# Meeting ribosomal protein S9 with a nanobody

The target is the bacterial 30S ribosomal protein S9, a component of the small ribosomal subunit. The binder is a nanobody, a single antibody domain that makes most of its contacts through three loops, CDR1, CDR2 and CDR3. Every structure and every outcome below is computed, and none has been measured in a laboratory.

Target sequence: MAIQQNYGTGRRKTSAARVFLRKGSGAIEVNGKTLEQFFGRETSRMIVRQPLELTQSADKFDIKVTVAGGGITGQAGAIRLGIARALIEYDETLKQPLRKAGFVTRDAREVERLNLVS

Starting binder sequence: QVQLQESGGGLVQAGGSLRLSCAVSGSGFRILGLDWYRQAPGKQRELVASLDSDGGTNYADSVKGRFTITRDNAKNTVYLQMNSLKPEDTAVYYCHAIVRFYSAGRFANQYWGQGTQVTVSS

Backbone model:
Amino acid sequence: MAIQQNYGTGRRKTSAARVFLRKGSGAIEVNGKTLEQFFGRETSRMIVRQPLELTQSADKFDIKVTVAGGGITGQAGAIRLGIARALIEYDETLKQPLRKAGFVTRDAREVERLNLVS
Amino acid sequence: QVQLQESGGGLVQAGGSLRLSCAVSGSGFRILGLDWYRQAPGKQRELVASLDSDGGTNYADSVKGRFTITRDNAKNTVYLQMNSLKPEDTAVYYCHAIVRFYSAGRFANQYWGQGTQVTVSS
């Protein structure tokens, strides 16, 4: 049975996040903790939720995040970018609104490699 | 299917070094990321080092400057070089891969190795 999950990554300063989206009820887990357990500051939690609120997806996905490096502000930004990218993988029509809101930017001349085949 | 095979664990004295290897086998997929995790008894599994498909790396604060993740694309193998080992580094170390099968559209899958024990004696 294949798991239907979408994947996105985000970086901000020295923070890096890997984000998995699955259909669900809105649970967000960061490094094995709830969003509230991981981020004590409300502003950090708000930053993480922004792409989900913009796309009216706050209760549609369960999200697991692994984040490492940097400080709390960088981590929240990295996760936001990762969530936005995973949402675009789920539904490409979300790219334009997420980009207009500033939640996804081109990462340092990012280009998907066409010849990366094994 | 994807298989991950770790090797290189063992017993080492504090201050010593080990290099873990993880061979990735299978076909029909693109690797999106490769990682090392560890799990000490009674603790949650934690990320130690990550390697993105573009070569970017990240490390847990507890291992920065001591551990290095690298990949040998010709051997399809990821390594974790562990230097200046401490008793606190004792754990089972797991290789982890994120892949996208060409047949699976935009979905991604995760795979884990069996783990290799690293024990650092004081």
């Amino acid at each position: 049975m294949a798991i239907q999950q979408n994947y996105g990554t985000g970086r901000r300063k020295t923070s890096a996040a890997r984000v998995f989206l699955r259909k669900g009820s809105g649970a967000i887990e960061v490094n094995g903790k709830t969003l509230e357990q991981f981020f004590g500051r409300e502003t950090s939690r708000m930053i993480v939720r922004q792409p989900l609120e913009l796309t009216q997806s706050a209760d549609k996905f369960d999200i697991k995040v692994t984040v490492a490096g940097g400080g709390i502000t960088g981590q929240a930004g990295a996760i936001r970018l990762g969530i936005a990218r995973a949402l675009i993988e789920y539904d490409e029509t979300l790219k334009q609104p997420l980009r207009k809101a500033g939640f996804v930017t081109r990462d340092a001349r990012e280009v998907e490699r066409l010849n990366l085949v094994s | 299917q994807v298989q991950l095979q770790e090797s290189g664990g063992g017993l080492v004295q504090a201050g010593g070094s080990l290099r873990l290897s993880c061979a990735v086998s299978g076909s029909g997929f693109r690797i999106l990321g490769l990682d090392w995790y560890r799990q000490a008894p009674g603790k949650q599994r934690e990320l130690v080092a990550s390697l993105d498909s573009d070569g970017g790396t990240n490390y847990a604060d507890s291992v920065k400057g001591r551990f290095t993740i690298t990949r040998d694309n010709a051997k399809n193998t990821v390594y974790l070089q562990m230097n200046s080992l401490k008793p606190e580094d004792t754990a089972v170390y797991y290789c982890h891969a994120i892949v996208r099968f060409y047949s699976a559209g935009r979905f991604a899958n995760q795979y884990w190795g069996q783990g290799t024990q690293v024990t650092v004696s004081s």

Residues are numbered sequentially along each chain, not by an antibody numbering scheme.

The site poses a mixed chemical problem. The target's Arg11 and Arg18 are positively charged, while its Glu89 is negatively charged. Between them lie the aromatic rings of Tyr7 and Phe20, and a polar stretch formed by Gln4, Gln5 and Asn6. A binder has to place opposite charges, nonpolar surface and hydrogen bonds in the right places at once. In the starting model, the binder's Asp35 and Asp52 face the target's arginines, its Arg100 and Arg106 face Glu89, and its Phe107 lies over the polar stretch.

Each step asks how a set of substitutions changes the best design so far.

## Step 1: R30L/I98L/F107R

In CDR1, Arg30 has no lasting contact with the target. In CDR3, Ile98 packs against the target's Tyr7, Arg18 and Phe20, and Phe107 covers Gln4, Gln5 and Asn6. What happens when the first two become leucine and Phe107 becomes arginine?

Prediction: the variant ranks far worse, and the starting design remains the best design so far. The model finds no dependable placement for this binder, so its new contacts cannot be read. Replacing a nonpolar ring with a charged chain at 107 probably contributes, though the step does not separate the three substitutions.

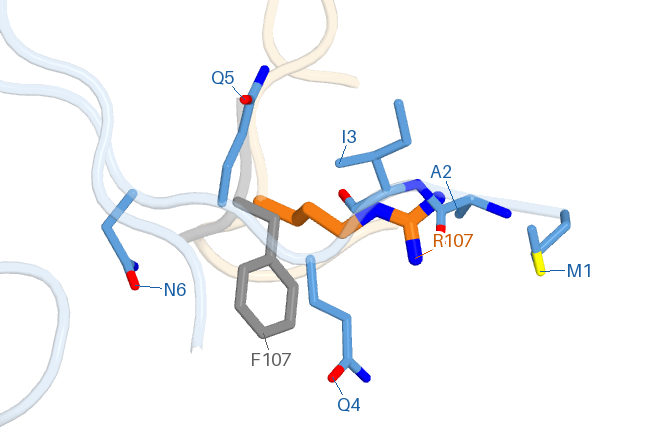
F107R laid onto the earlier design's pose, near target residues Gln4, Gln5 and Asn6, with the old side chain gray, the new one orange and the target's residues blue. The close-ups each come from a single predicted structure, whose polar contacts are dashed; a bond that most other predictions lack is treated as absent in the text.

## Step 2: G56D/R106G/F107Y

Gly56 in CDR2 only grazes the target's Arg11. In CDR3, Arg106 forms a salt bridge with Glu89, and Phe107 packs on Gln4, Gln5 and Asn6. How does the design respond to aspartate at 56, glycine at 106 and tyrosine at 107?

Prediction: binding is predicted to weaken greatly, and nothing is carried forward. Again the binder has no reliable modelled position. A likely contributor is R106G, which removes the positive charge facing Glu89, but the substitutions come together and cannot be ranked against each other.

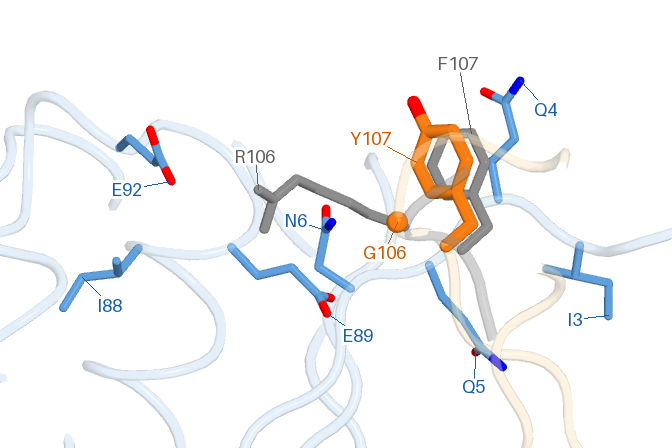
R106G and F107Y, with target residues including Gln4, Gln5, Asn6, Glu89 and Glu92.

## Step 3: L34M/I98V/Y102E

Leu34 in CDR1 lightly touches the target's Arg18. Ile98 in CDR3 packs on Tyr7, Arg18 and Phe20, while Tyr102, also in CDR3, has no stable target contact. What do methionine, valine and glutamate do at these positions?

Prediction: predicted binding is improved, and all three substitutions enter the best design so far. Val98 still packs on Tyr7 and Phe20 but no longer on Arg18. Met34 keeps its light touch on Arg18, and Glu102 remains without a steady contact. These contacts do not explain the gain, and no single substitution can claim it.

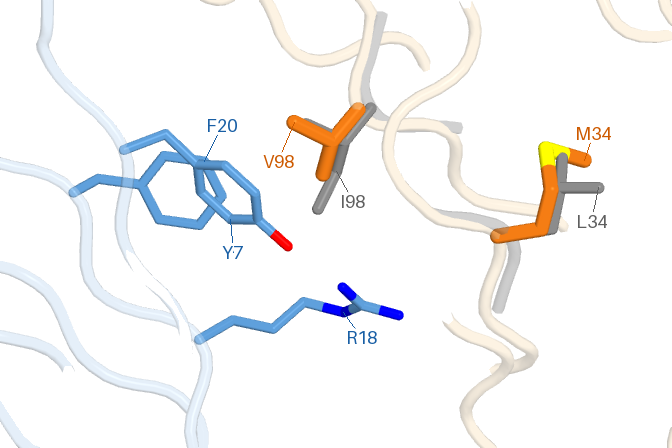
L34M and I98V beside the target's Tyr7, Arg18 and Phe20.

## Step 4: N58H/F107N/Q110L

In CDR2, the side chain of Asn58 hydrogen-bonds to the backbone of the target's Thr14 and packs on Ala16. In CDR3, Phe107 packs on Gln4, Gln5 and Asn6, and Gln110 packs on Phe20. Can histidine, asparagine and leucine take over?

Prediction: the variant ranks far worse than the best design so far, which stays unchanged. No trustworthy arrangement emerges from which to read new contacts. F107N exchanges a large nonpolar side chain for a smaller polar one, a plausible part of the loss.

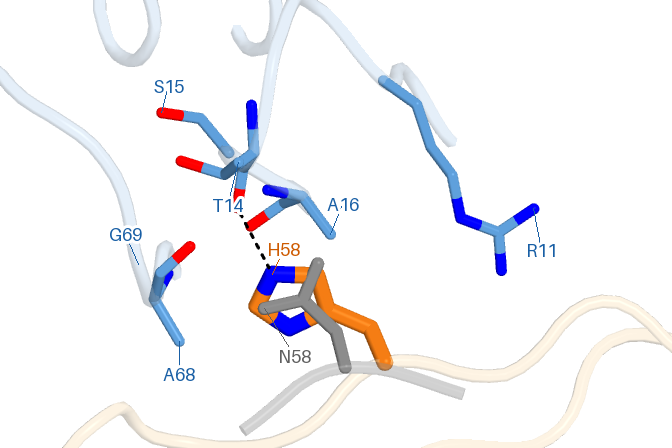
N58H, with target residues including Thr14, Ala16 and Ala68.

## Step 5: L32T/L51F/F107R

Leu32 in CDR1 packs on the target's Tyr7. Leu51 in CDR2 hydrogen-bonds to Arg18 through its own backbone. Phe107 in CDR3 lies against Gln4, Gln5 and Asn6. What follows from threonine at 32, phenylalanine at 51 and arginine at 107?

Prediction: predicted binding is much weaker, so the three substitutions are dropped. The modelled binder does not settle in a definite place. As before, a charged residue at 107 may suit this spot poorly, but L32T and L51F could also matter.

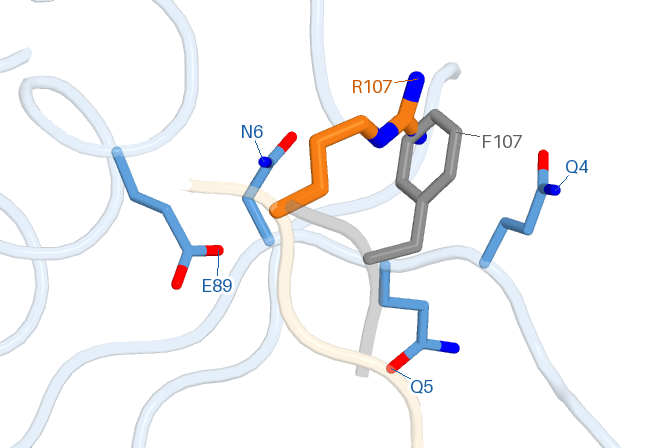
F107R, with the target's Gln4, Gln5, Asn6 and Glu89.

## Step 6: F107T

This step isolates one CDR3 position. Phe107 packs on the target's Gln4, Gln5 and Asn6. Is threonine, smaller and partly polar, a fair exchange?

Prediction: predicted binding is reduced, and Phe107 stays. Thr107 forms a hydrogen bond with Gln4 in place of the broader packing. Elsewhere, the binder's Leu47 now packs on Thr66 and Arg106 on Glu89, while Ala108 loses its backbone hydrogen bond to Gln5. The likely reason is that a small side chain covers less of this stretch than phenylalanine does.

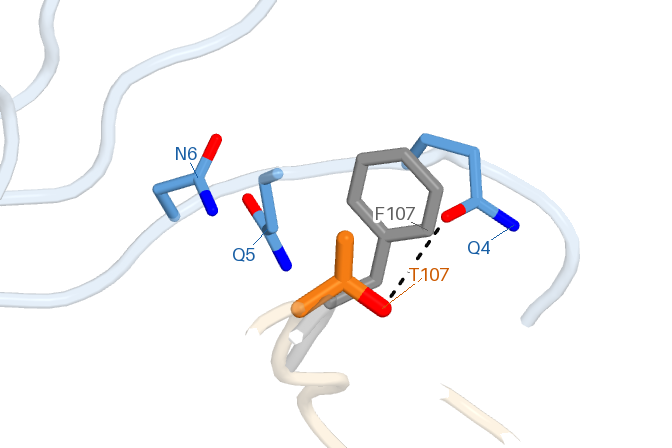
F107T beside the target's Gln4, Gln5 and Asn6.

## Step 7: D54W/L51Q/R100Y

In CDR2, Leu51 makes a backbone hydrogen bond to the target's Arg18, and Asp54 packs on Arg109 and forms a salt bridge with it. In CDR3, Arg100 forms a salt bridge with Glu89. How does the design fare with glutamine, tryptophan and tyrosine here?

Prediction: a large loss of predicted binding, with no change to the best design so far. The variant's pose is too uncertain to interpret. D54W and R100Y each remove a charge that has an opposite partner on the target, which probably hurts, though their shares are unknown.

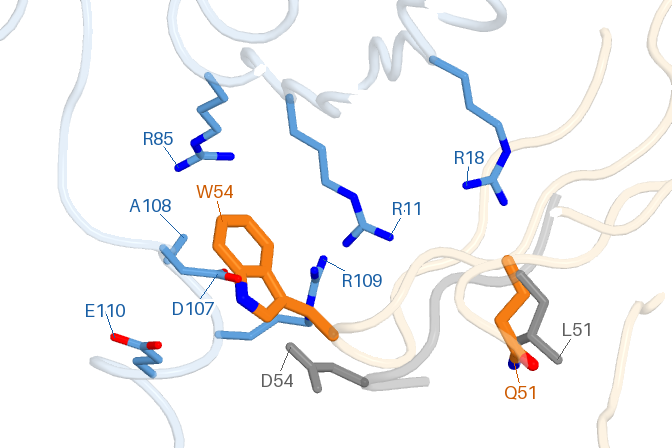
D54W and L51Q laid onto the earlier design's pose, with target residues including Arg11, Arg18 and Arg109.

## Step 8: R100F

Here Arg100 in CDR3 changes alone. It forms a salt bridge with the target's Glu89. What does an uncharged aromatic ring do instead?

Prediction: the variant ranks far worse, and Arg100 is kept. Phe100 finds no steady contact, although the binder's Arg106 gains a backbone hydrogen bond to Asn6. Because nothing else is substituted, the loss belongs to this position. It most likely reflects the missing charge opposite Glu89.

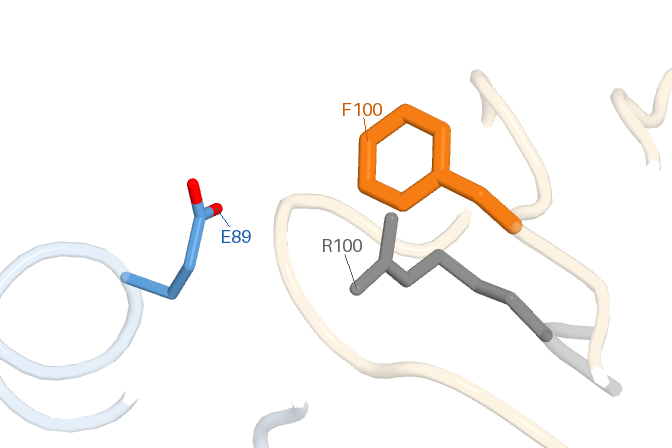
R100F beside the target's Glu89.

## Step 9: D35Q/V98F/A108I

Asp35 in CDR1 packs on the target's Arg18 and forms a salt bridge with it. In CDR3, Val98 packs on Tyr7 and Phe20, and Ala108 packs on Tyr7 and shares backbone hydrogen bonds with Gln5. Are glutamine, phenylalanine and isoleucine acceptable?

Prediction: binding is predicted to weaken greatly, and the best design so far stands. The binder's placement is left unresolved. D35Q keeps a polar side chain but gives up the negative charge facing Arg18, a probable contributor. The two larger CDR3 side chains may matter too.

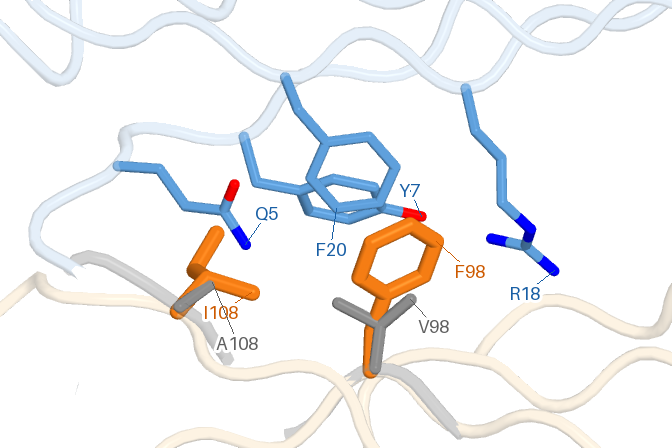
V98F and A108I laid onto the earlier design's pose, with the target's Gln5, Tyr7, Arg18 and Phe20.

## Step 10: G33Y/N58A/F107I

Gly33 in CDR1 just brushes the target's Arg18. Asn58 in CDR2 hydrogen-bonds to the backbone of Thr14 and packs on Ala16. Phe107 in CDR3 packs on Gln4, Gln5 and Asn6. What is the effect of tyrosine, alanine and isoleucine?

Prediction: predicted binding is far weaker, and none of the three is adopted. The model gives no firm pose. G33Y puts a bulky ring where there was no side chain, which may be hard to fit, but the other substitutions are not cleared by this step.

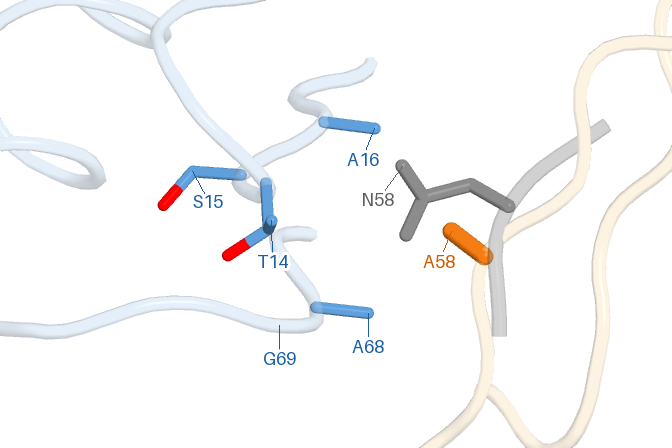
N58A, with target residues including Thr14, Ala16 and Ala68.

## Step 11: G33A/M34L/F107Y

In CDR1, Gly33 and Met34 both touch the target's Arg18 lightly. In CDR3, Phe107 packs on Gln4, Gln5 and Asn6. Does the design gain from alanine at 33, a return to leucine at 34 and tyrosine at 107?

Prediction: the variant ranks worse, so the best design so far is retained. Tyr107 packs on the same target residues as Phe107, Ala33 also brushes Tyr7, and Arg106 packs on Glu89. However, Leu51 loses its backbone hydrogen bond to Arg18, and Asn58 loses its bond to the backbone of Thr14. Those losses may account for the result, but no one substitution can be blamed.

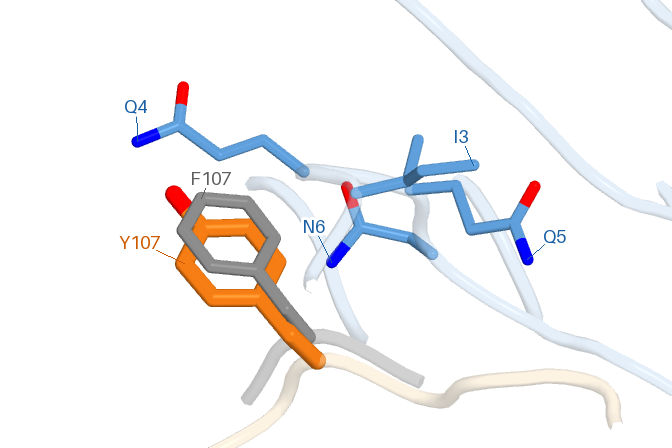
F107Y beside the target's Ile3, Gln4, Gln5 and Asn6.

## Step 12: D54N/N58Q/R106Y

In CDR2, Asp54 forms a salt bridge with the target's Arg109, and Asn58 hydrogen-bonds to the backbone of Thr14 and packs on Ala16. In CDR3, Arg106 forms salt bridges with Glu89 and Glu92. What happens with asparagine, glutamine and tyrosine in their places?

Prediction: predicted binding is greatly reduced, and all three substitutions are set aside. The modelled interface is not definite enough to describe. D54N and R106Y both erase charges with opposite partners on the target, the likeliest common thread.

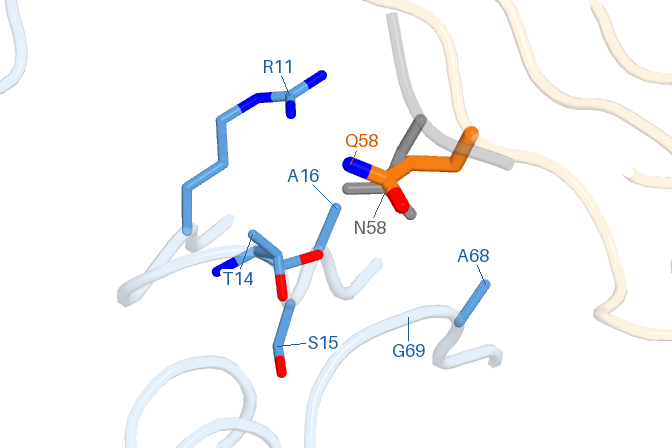
N58Q, with target residues including Arg11, Thr14, Ala16 and Ala68.

## Step 13: L32M/R100Y/F107V

Leu32 in CDR1 packs on the target's Tyr7. In CDR3, Arg100 forms a salt bridge with Glu89, and Phe107 packs on Gln4, Gln5 and Asn6. Can methionine, tyrosine and valine replace them?

Prediction: the variant ranks far worse, leaving the best design so far as it was. The binder lacks a convincing position. R100Y removes the positive charge opposite Glu89, as R100F does alone, so it is a reasonable suspect. L32M and F107V remain untested separately.

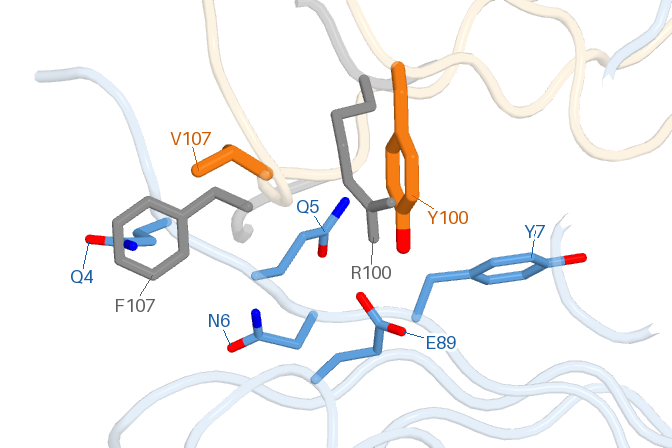
R100Y and F107V, with target residues including Gln5, Asn6, Tyr7 and Glu89.

## Step 14: Y59R

Tyr59 in CDR2 lightly touches the target's Ala68 and Gly69. Does it matter if this ring becomes a long, positively charged side chain?

Prediction: predicted binding is essentially unchanged, and Tyr59 is kept. Arg59 still grazes Gly69, while the binder's Arg106 loses its salt bridge with Glu92. The small effect probably reflects how little either side chain at 59 touches the target.

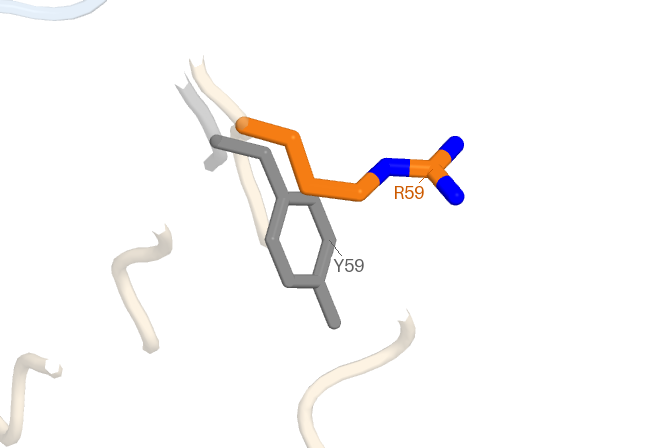
Y59R, with no target residue close enough to be drawn.

## Step 15: N58A/F101Y/F107L

Asn58 in CDR2 hydrogen-bonds to the backbone of the target's Thr14 and packs on Ala16. In CDR3, Phe101 has no steady target contact, and Phe107 packs on Gln4, Gln5 and Asn6. How do alanine, tyrosine and leucine perform together?

Prediction: predicted binding is stronger, and all three substitutions join the best design so far. Leu107 packs on the same stretch as Phe107, Ala58 packs on Ala68, and Tyr101 still has no steady contact. The binder's Phe29 now packs on Val117, Tyr59 pairs with Gly69 through backbone hydrogen bonding, and Gln110 hydrogen-bonds to Gln5. In exchange, Tyr37 no longer packs on Thr66, Arg106 loses its salt bridge with Glu92, and Ala108 loses one form of its backbone bonding to Gln5. The new contacts may outweigh the lost ones, but the gain belongs to the set.

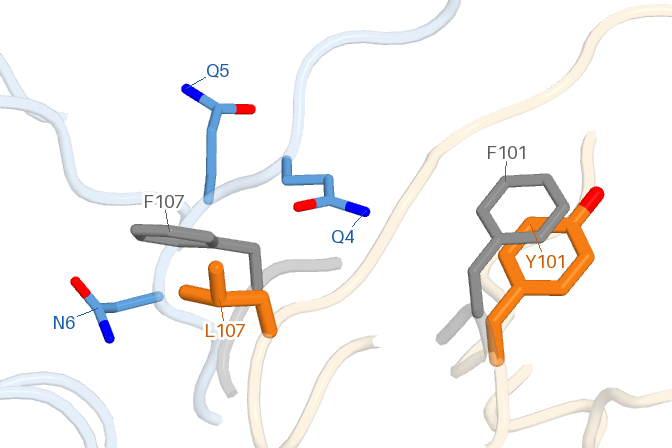
F101Y and F107L, with the target's Gln4, Gln5 and Asn6.

## Step 16: N109G

Asn109 in CDR3 uses its side chain to hydrogen-bond to the backbone of the target's Ala2. What does removing that side chain do?

Prediction: the variant ranks better, and Gly109 is carried forward. It only skims Ala2, Ile3 and Gln4, and the binder's Gln110 loses its hydrogen bond to Gln5. The improvement belongs to this single substitution, yet the contacts do not explain it.

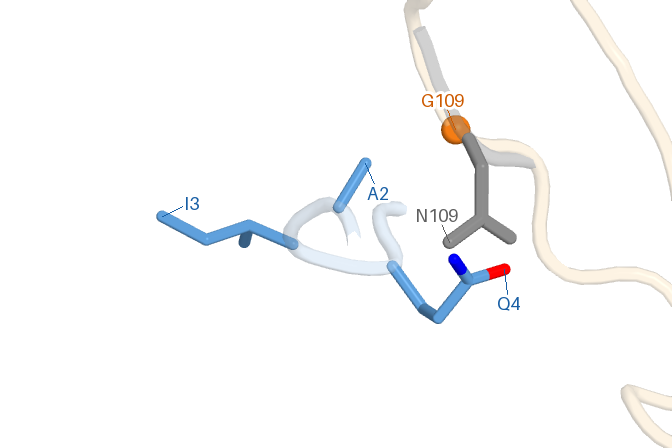
N109G beside the target's Ala2, Ile3 and Gln4.

## Step 17: L32G/L51N/Y111W

Leu32 in CDR1 packs on the target's Tyr7. Leu51 in CDR2 makes a backbone hydrogen bond to Arg18 and packs on Leu114. Tyr111 in CDR3 packs on Ala2. What do glycine, asparagine and tryptophan do here?

Prediction: binding is predicted to weaken greatly, and the substitutions are rejected. No clear pose is available for comparison. L32G and L51N strip away nonpolar side chains that pack on the target, which probably contributes, while the effect of Y111W alone is unknown.

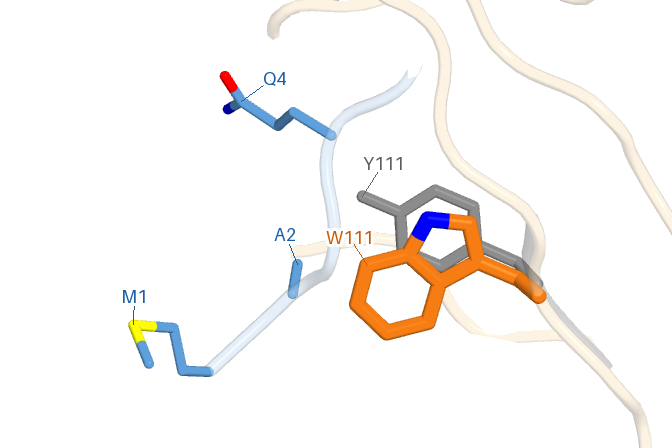
Y111W beside the target's Met1, Ala2 and Gln4.

## The best design overall

The overall best is the design from step 16. It carries L34M, I98V, Y102E, N58A, F101Y, F107L and N109G, and it ranks far better than the starting design.

Final binder sequence: QVQLQESGGGLVQAGGSLRLSCAVSGSGFRILGMDWYRQAPGKQRELVASLDSDGGTAYADSVKGRFTITRDNAKNTVYLQMNSLKPEDTAVYYCHAVVRYESAGRLAGQYWGQGTQVTVSS

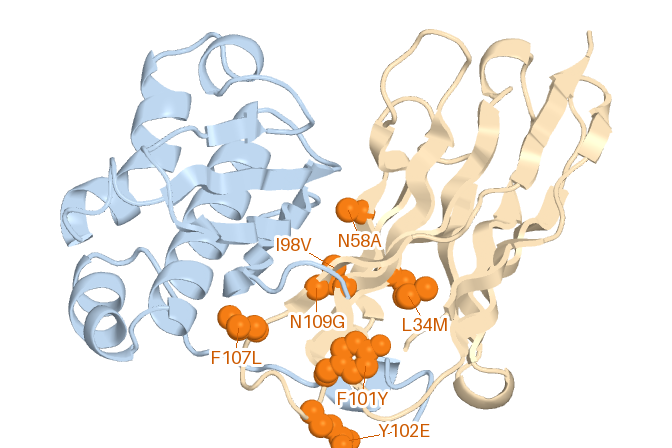
The whole final complex, with the target pale blue, the binder pale orange and the side chains that differ from the start shown as orange spheres.

## What this target wants from a binder

The predictions favor matching the target's charges. In the final model, the binder's Asp35 pairs with Arg18, Asp52 with Arg11, and Arg106 with Glu89. Position 100 gives the clearest warning: replacing its arginine with phenylalanine alone causes a large predicted loss, although the final model no longer shows a firm contact there. Neutral substitutions at 35 and 106 also accompany large losses, but always alongside other changes.

Position 107 favors a sizeable nonpolar side chain over Gln4, Gln5 and Asn6. Leucine belongs to an improved set, and threonine alone does worse. Arginine and asparagine appear only in failing sets, but so do isoleucine and valine, so being nonpolar is no guarantee.

Nonpolar side chains also suit Tyr7 and Phe20, where Leu32 and Val98 pack, and Leu114, where Leu51 packs. Ala108 pairs with Gln5 through its backbone, and a small residue there is the cautious choice. At 58, alanine works within one set and fails within another, so its value depends on its companions.

Light contacts deserve separate judgment. Arginine is tolerated at 59, and glycine is favored at 109 even though a hydrogen bond disappears. The predictions advise against giving up paired charges or nonpolar packing for a single new hydrogen bond, and against assuming that more contacts always mean a better design.